An arginine stands out from a loop at this binding site, offering a positive charge beside a stretch of greasy side chains and glutamates. It belongs to the target, a bacterial DNA-binding protein of the HU family. Every structure and every effect on binding described here is computed from a predicted interface, and none is measured.

The target's sequence is: MNKLDLVSRLARESGIRREEVQTVLNGALELIMEELSTGGRVELRGFGIFTAEERKARPARNPRTGEEVWLPQRRVAAFKAAERLKSLMDNPSTQRQGG

The starting design, a 78-residue minibinder, is: MSDREARRQLLSIIIEAIDIFAEGIETGDYERAFRQLADRRRDIEEVARRASPSMAKYIRTARLLLRMLERILERRAS

Computed backbone of the complex, before any changes:
Amino acid sequence: MNKLDLVSRLARESGIRREEVQTVLNGALELIMEELSTGGRVELRGFGIFTAEERKARPARNPRTGEEVWLPQRRVAAFKAAERLKSLMDNPSTQRQGG
Amino acid sequence: MSDREARRQLLSIIIEAIDIFAEGIETGDYERAFRQLADRRRDIEEVARRASPSMAKYIRTARLLLRMLERILERRAS
Repeated sequence: MNKLDLVSRLARESGIRREEVQTVLNGALELIMEELSTGGRVELRGFGIFTAEERKARPARNPRTGEEVWLPQRRVAAFKAAERLKSLMDNPSTQRQGG
Repeated sequence: MSDREARRQLLSIIIEAIDIFAEGIETGDYERAFRQLADRRRDIEEVARRASPSMAKYIRTARLLLRMLERILERRAS
């Protein structure tokens, strides 16, 4: 399932025009990305938490040459699933028993 | 109001609206969900009065999201 499939499903279920659903999805993603880019976090209850994690500057070794290089301070995005999502993925009632 | 503040407030409102919607679906208390979404719409309009014109697309995003969630709830309630 890609973004276009999600847009089509949401438009069908809501009765909202496809163009407007796409505006909503793109705008929400932009807001989430902006918050993460500044070191923030985004929590969606029942789904999970997006965080921006800092990796401190440190020396490292170039694996090809063996020479020490400097890795600058950097930010990475991370996702932690909520308990409800973990339960849905592991819940036998959402899977066919025995096959 | 700065653009960063407006974006953060709009993101918070969007997240709260999604939580209200999910609770409404889970409990079946659609009347409460509609009332709480109306509060979030008022919050959007407060941001809209204070934010610079550069925030127009994010204001539109928030308004459309609320409308989308309300319509889904309306179909469930009927």

The binder's first helix lies against the target's Leu31, Ile32, Glu34, Glu35, Leu44 and that loop arginine, Arg45. Its third helix runs along the target from Ser14 to Leu31. Each variant is built on the best design so far, the incumbent, and compared with it. Edits always name binder residues.

The binder's Leu11 nestles against the target's Leu31, Ile32 and Glu35, while its Arg75 only grazes the target from Arg12 to Gly15. If Leu11Tyr and Arg75Ile were adopted, would they be worth keeping? No, predicted binding declines sharply, and the starting design stays. The binder no longer settles into a reliable position. A bulky, polar-tipped tyrosine may not fit where leucine does, though either edit could be responsible.

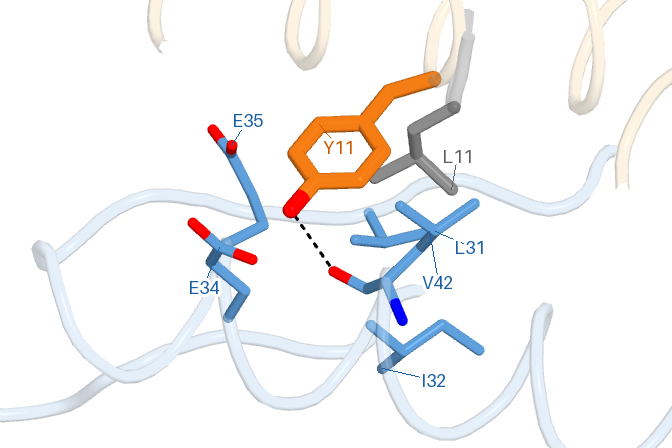
Leu11Tyr beside the target's Leu31, Ile32, Glu34, Glu35 and Val42, with the old side chain gray, the new one orange and target residues blue. Dashes in these pictures mark polar contacts in a single prediction; only those that persist from model to model count as bonds in the text.

Arg8 forms a salt bridge, a pairing of opposite charges, with the target's Glu35, and Ile72 rests on the target's Ser14. Would the binder be expected to bind better or worse after Arg8Gln and Ile72Val? Worse, by prediction, so neither is kept. Val72 still reaches Ser14, but Gln8 hardly meets Glu35. Elsewhere, Arg75 gains contact with the target's Glu13 and Leu11 loses Ile32. The missing charge pair is a plausible cause, although the edits are not separated.

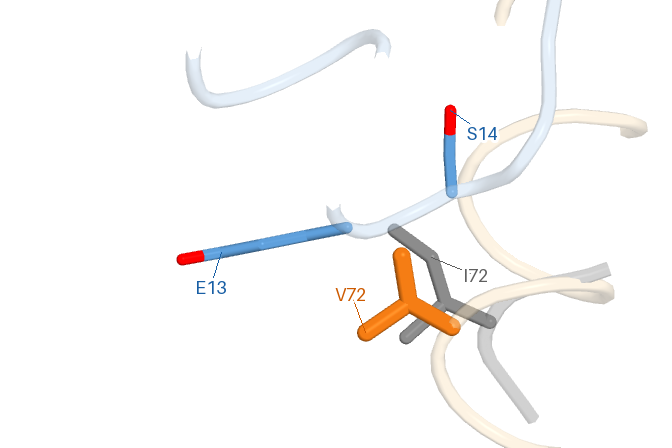
Ile72Val with the target's Glu13 and Ser14.

Tyr58 hydrogen-bonds to the target's Glu30 and leans on Leu31. Arg67 lies against the target's Ile16 and pairs with Glu20. Judge the variant with Tyr58His and Arg67Leu: does predicted binding drop? No, it climbs, and this becomes the incumbent. His58 keeps Leu31 and Leu67 keeps Ile16, while both polar links disappear. Along the same helix, Met68 now touches the target's Val21, Arg71 touches Ser14, and Arg75 hydrogen-bonds to the backbone of Arg12. Leucine is a natural partner for greasy Ile16, and the helix may sit more snugly, but the credit belongs to the pair.

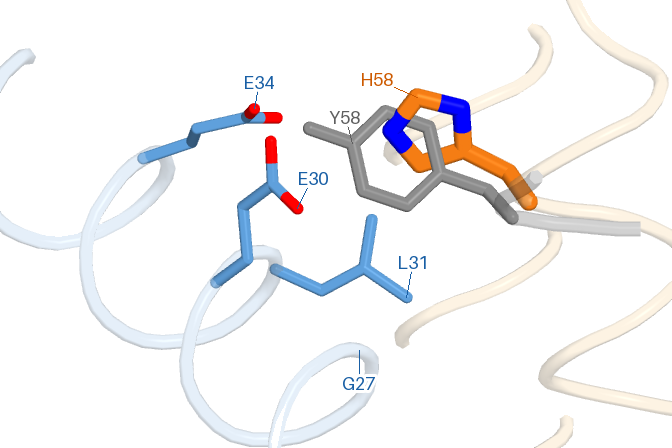
Tyr58His with the target's Gly27, Glu30, Leu31 and Glu34.

Leu65, in the third helix, presses on the target's Val24. Does Leu65Ala tend to improve or spoil binding? It is predicted to spoil it, and the leucine stays. Alanine's lone methyl group scarcely reaches Val24 in this design, which suggests that the loss comes from thinner hydrophobic contact there.

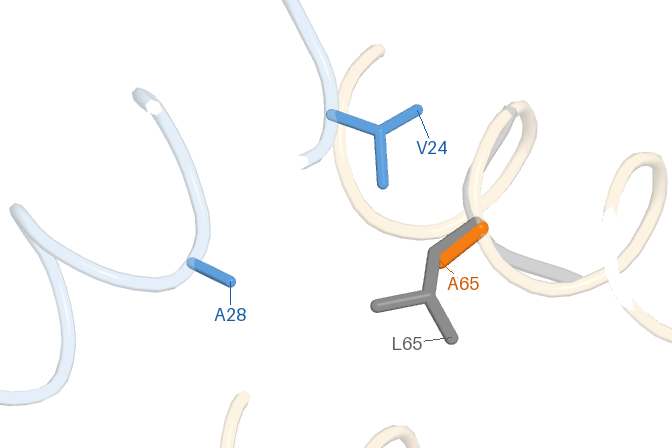
Leu65Ala with the target's Val24 and Ala28.

Leu11Ile rearranges the atoms of the side chain that meets the target's Leu31, Ile32 and Glu35. Is this variant expected to bind less well than the incumbent? Yes, much weaker binding is predicted, and the edit is dropped. Ile11 keeps Leu31 and Glu35 but trades Ile32 for Val42. The binder's Arg7 switches its salt bridge from Glu34 to Glu35, and Arg75 loses its backbone hydrogen bond, losses that new contacts from Arg8 and His58 do not offset. Isoleucine branches closer to the backbone than leucine, so this spot probably selects for shape as well as greasiness.

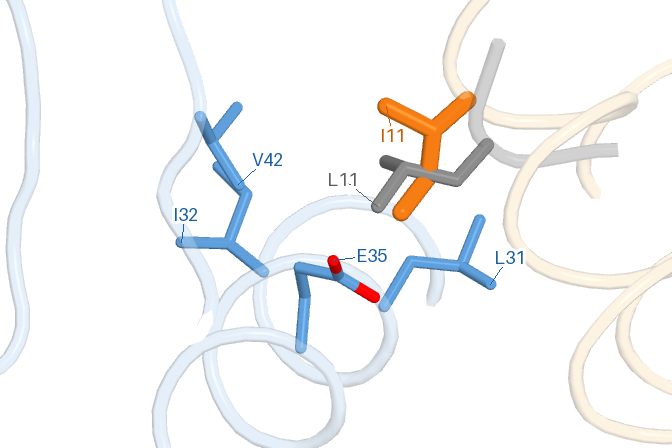
Leu11Ile with the target's Leu31, Ile32, Glu35 and Val42.

Arg8Lys keeps a positive charge at the position paired with the target's Glu35, and Leu65Ile keeps a hydrophobic side chain at the one touching Val24. Do they sacrifice computed binding strength? Yes, a great deal of predicted strength is lost, and both are discarded. No dependable bound arrangement emerges. Lysine lacks arginine's broad hydrogen-bonding tip, and isoleucine fills space differently from leucine, so either could matter.

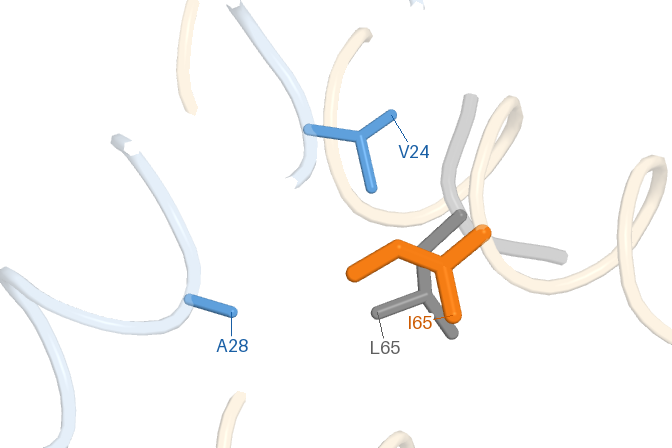
Leu65Ile with the target's Val24 and Ala28.

Arg8Met puts a long, uncharged side chain in place of the arginine bridged to the target's Glu35. Would it be worth adopting? No, computed binding falls steeply, and the binder's placement becomes uncertain. Because this edit comes alone, it shows that Arg8 matters. Length is apparently not enough, and the likely need is arginine's charged tip against the glutamate.

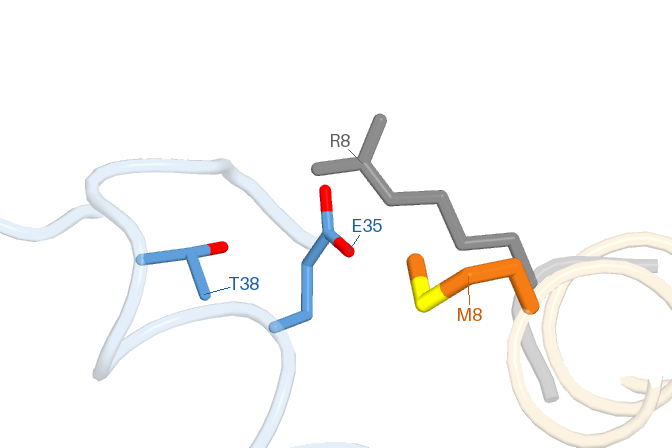
Arg8Met with the target's Glu35 and Thr38.

Neither Ala22 in the first helix nor Leu69 in the third has a steady contact with the target. Would modelled binding be better or worse after Ala22Thr and Leu69Phe? Better, the prediction says, and both join the incumbent. The new residues make no steady target contact either, so contacts do not explain the gain. The larger side chains might alter how the binder's own helices fit together, but that is a guess.

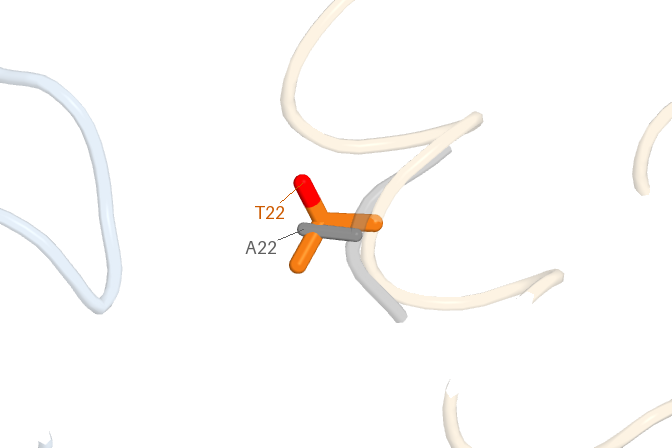
Ala22Thr, with no target residue close enough to be drawn.

Leu64 lies across the target's Glu20, Thr23 and Val24. Arg75 by now hydrogen-bonds to the backbone of the target's Arg12 and Glu13 and touches Ser14. With Leu64Arg and Arg75Gln, does predicted binding drop? Yes, it drops a long way, and the incumbent stands. The complex has no trustworthy geometry to inspect. Arginine may bring charge onto a partly greasy surface, and the shorter glutamine may miss the backbone oxygens, but the blame cannot be divided.

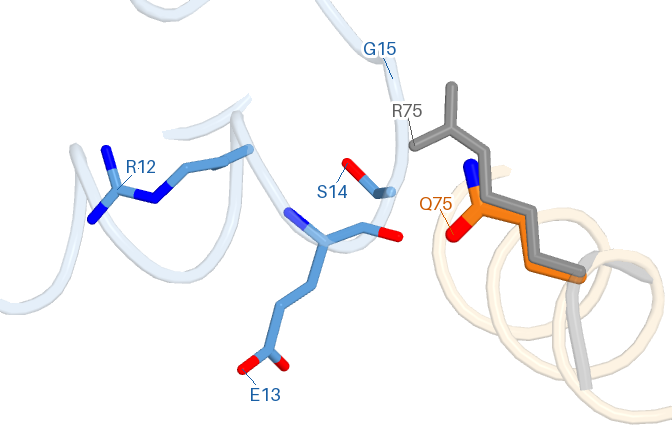
Arg75Gln with the target's Arg12, Glu13, Ser14 and Gly15.

Thr61 sits against the target's Gly27. Is Thr61Ala likely to improve binding or spoil it? It is predicted to improve it, and the edit is carried forward. Ala61 touches the target's Thr23 instead. Meanwhile Lys57 loses its salt bridge to Glu30, His58 leaves Leu31, and Leu64 leaves Val24, so the gain does not come from added contacts. Glycine has no side chain, and a small residue facing this flat stretch may let the helices settle together more comfortably.

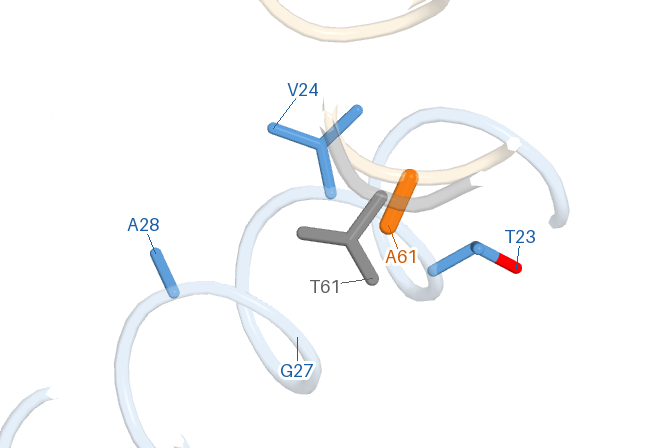
Thr61Ala with the target's Thr23, Val24, Gly27 and Ala28.

Arg7 lies along the target's Leu31 and Glu34 and forms a salt bridge with the latter, while Phe21 has no steady target contact. Is weaker binding predicted for Arg7Ser with Phe21Ala? Yes, far weaker binding is expected, so both are set aside. Ser7 hydrogen-bonds to Glu34 but offers no charge and misses Leu31. Although His58 regains Leu31, Leu11 loses Ile32, and the binder's Ile15 and Ile18 both lose the target's Leu44. The first helix seems to loosen, whether through losing the arginine or because Ala21, still away from the target, supports the fold less well.

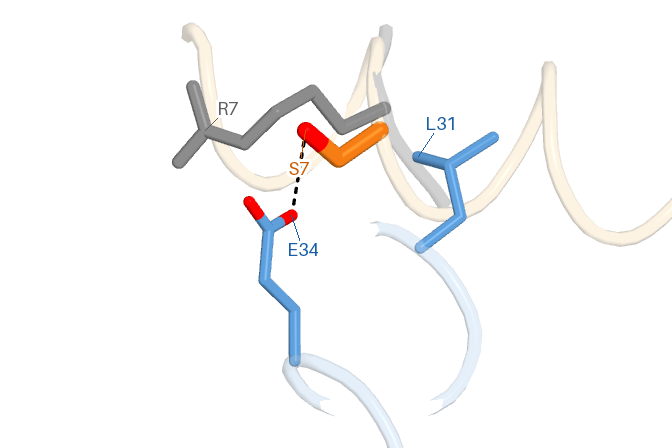
Arg7Ser with the target's Leu31 and Glu34.

In the incumbent, neither Glu23 nor Lys57 holds a steady contact with the target. Do Glu23Asp and Lys57Arg cost any modelled binding strength? No, predicted strength is about the same, and with no clear gain the incumbent remains. Asp23 stays out of contact, while Arg57 forms a salt bridge with the target's Glu30. That pairing may add little because water competes well for exposed charges.

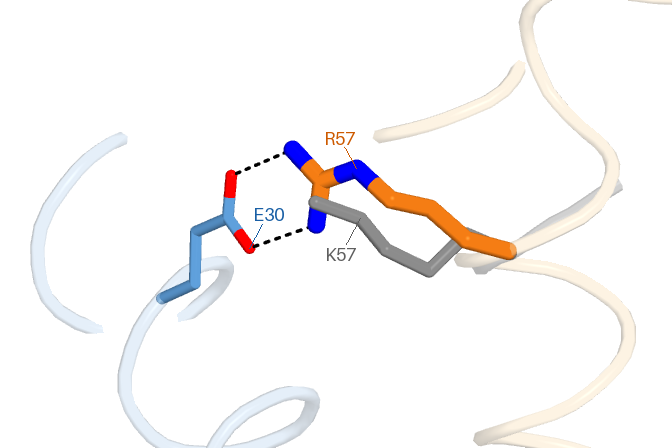
Lys57Arg with the target's Glu30.

Arg7Ser again replaces the arginine on the target's Leu31 and Glu34, now alongside Glu31Pro, at a position in the binder's second helix with no steady target contact. Would this pair be worth keeping? No, modelled binding declines. Ser7 again makes a hydrogen bond to Glu34 in place of the salt bridge, and Pro31 stays clear of the target. Arg4 picks up the target's Thr38 and His58 picks up Leu31, but Ile18 loses Leu44 and Arg75 loses Ser14. The recurring serine is a suspect, though proline can also disturb a helix.

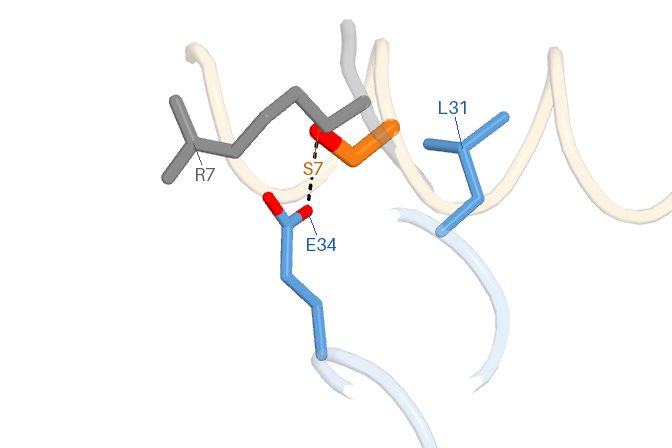
Arg7Ser with the target's Leu31 and Glu34.

Arg7Ser with Leu65Ala shortens both the side chain on the target's Leu31 and Glu34 and the one on Val24. Would the binder fare better or worse? Much worse, by prediction, and the incumbent is unchanged. Ser7 only brushes its neighbors, although Ala65 does reach Val24 here. His58 regains Leu31, while Leu11 loses Ile32, Ile18 loses Leu44, and Met68 loses Val21. Arg7Ser is never tested alone, but its repeated appearance in poorer variants suggests that the arginine helps hold the first helix in place.

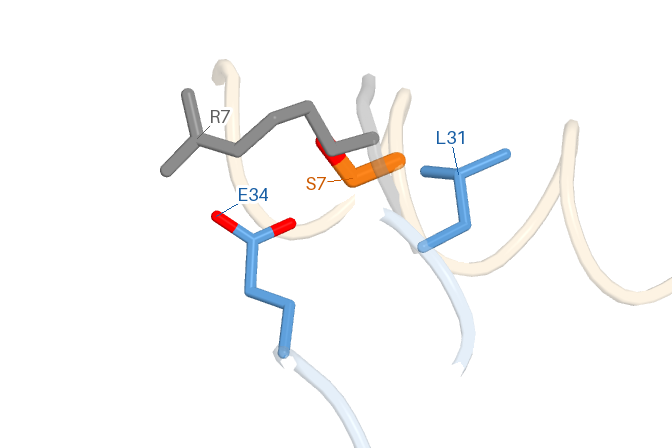
Arg7Ser with the target's Leu31 and Glu34.

Leu11Ala trims the side chain set among the target's Leu31, Ile32 and Glu35 to a methyl group. Does predicted binding drop? Yes, it drops heavily, and the edit is rejected. The binder finds no convincing placement, presumably because alanine leaves this hydrophobic spot unfilled. Together with the isoleucine and tyrosine variants, this points to a close fit for leucine.

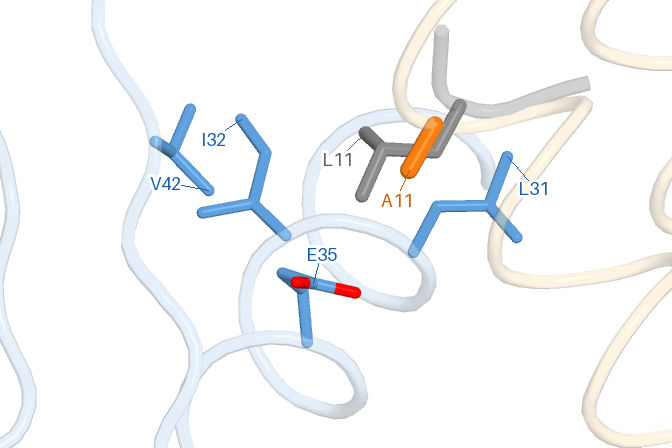
Leu11Ala with the target's Leu31, Ile32, Glu35 and Val42.

Lys57 has no steady partner, and Leu65 rests on the target's Val24. Do Lys57Arg and Leu65Ala together tend to improve or spoil binding? They seem to do neither in the prediction, so the incumbent stays. Arg57 bridges to the target's Glu30 and Ala65 keeps contact with Val24, while Leu11 loses Ile32 and Ile18 loses Leu44. Leu65Ala alone was a setback earlier. Perhaps the new salt bridge compensates, or the incumbent, which now carries Ala61, brings the short side chain within reach of Val24.

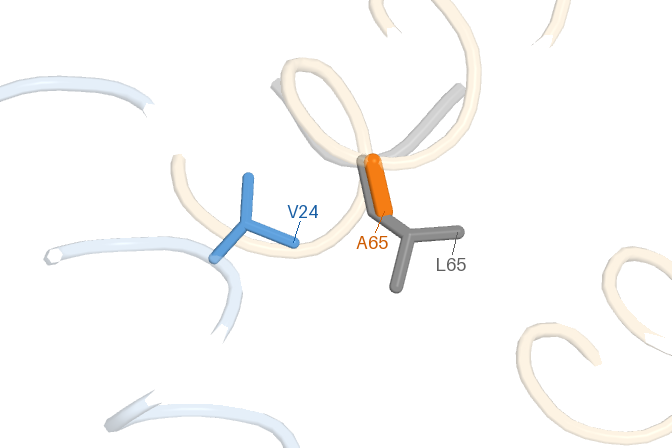
Leu65Ala with the target's Val24.

The best design overall carries Ala22Thr, Tyr58His, Thr61Ala, Arg67Leu and Leu69Phe. It is predicted to bind far better than the start, through a confidently modelled interface.

Its sequence is: MSDREARRQLLSIIIEAIDIFTEGIETGDYERAFRQLADRRRDIEEVARRASPSMAKHIRAARLLLLMFERILERRAS

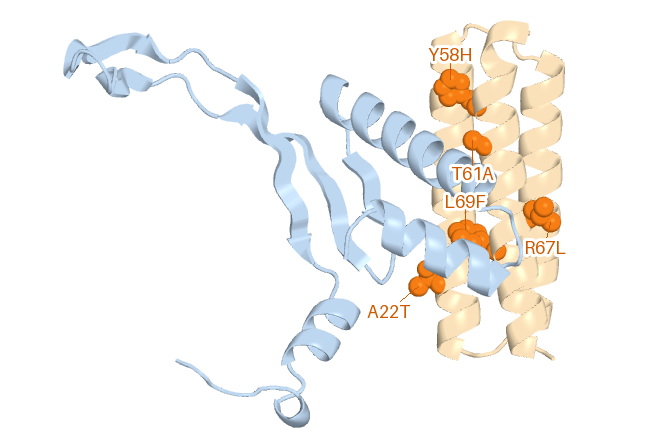
The final complex, with the target pale blue, the binder pale orange and the side chains that differ from the start as orange spheres.

On the binder's first helix, the predictions favor leucine at position 11 against the target's Leu31 and Ile32, arginine at 8 for Glu35 and, less directly shown, arginine at 7 for Glu34. The binder's Ile15 and Ile18 cover the target's Leu44, and its Asp19 and Glu26 pair with the target's Arg45 and Arg84, though none of these positions is varied.

On the third helix, they favor a small alanine at 61 by the target's Thr23, with hydrophobic residues along the rest of that face: Leu64 on Glu20 and Thr23, Leu65 on Val24, and Leu67 and Met68 on Ile16. Arg75 supplies hydrogen bonds to the target's backbone at Arg12 and Glu13. His58 with Leu67, and Thr22 with Phe69, are supported only as pairs.

The predictions argue against reshaping or shrinking Leu11 and against replacing Arg7 or Arg8. They also advise caution with a charge at 64, a shorter residue at 75, or alanine at 65, whose cost depends on the rest of the design. An extra salt bridge to the target's Glu30 brings no clear predicted gain.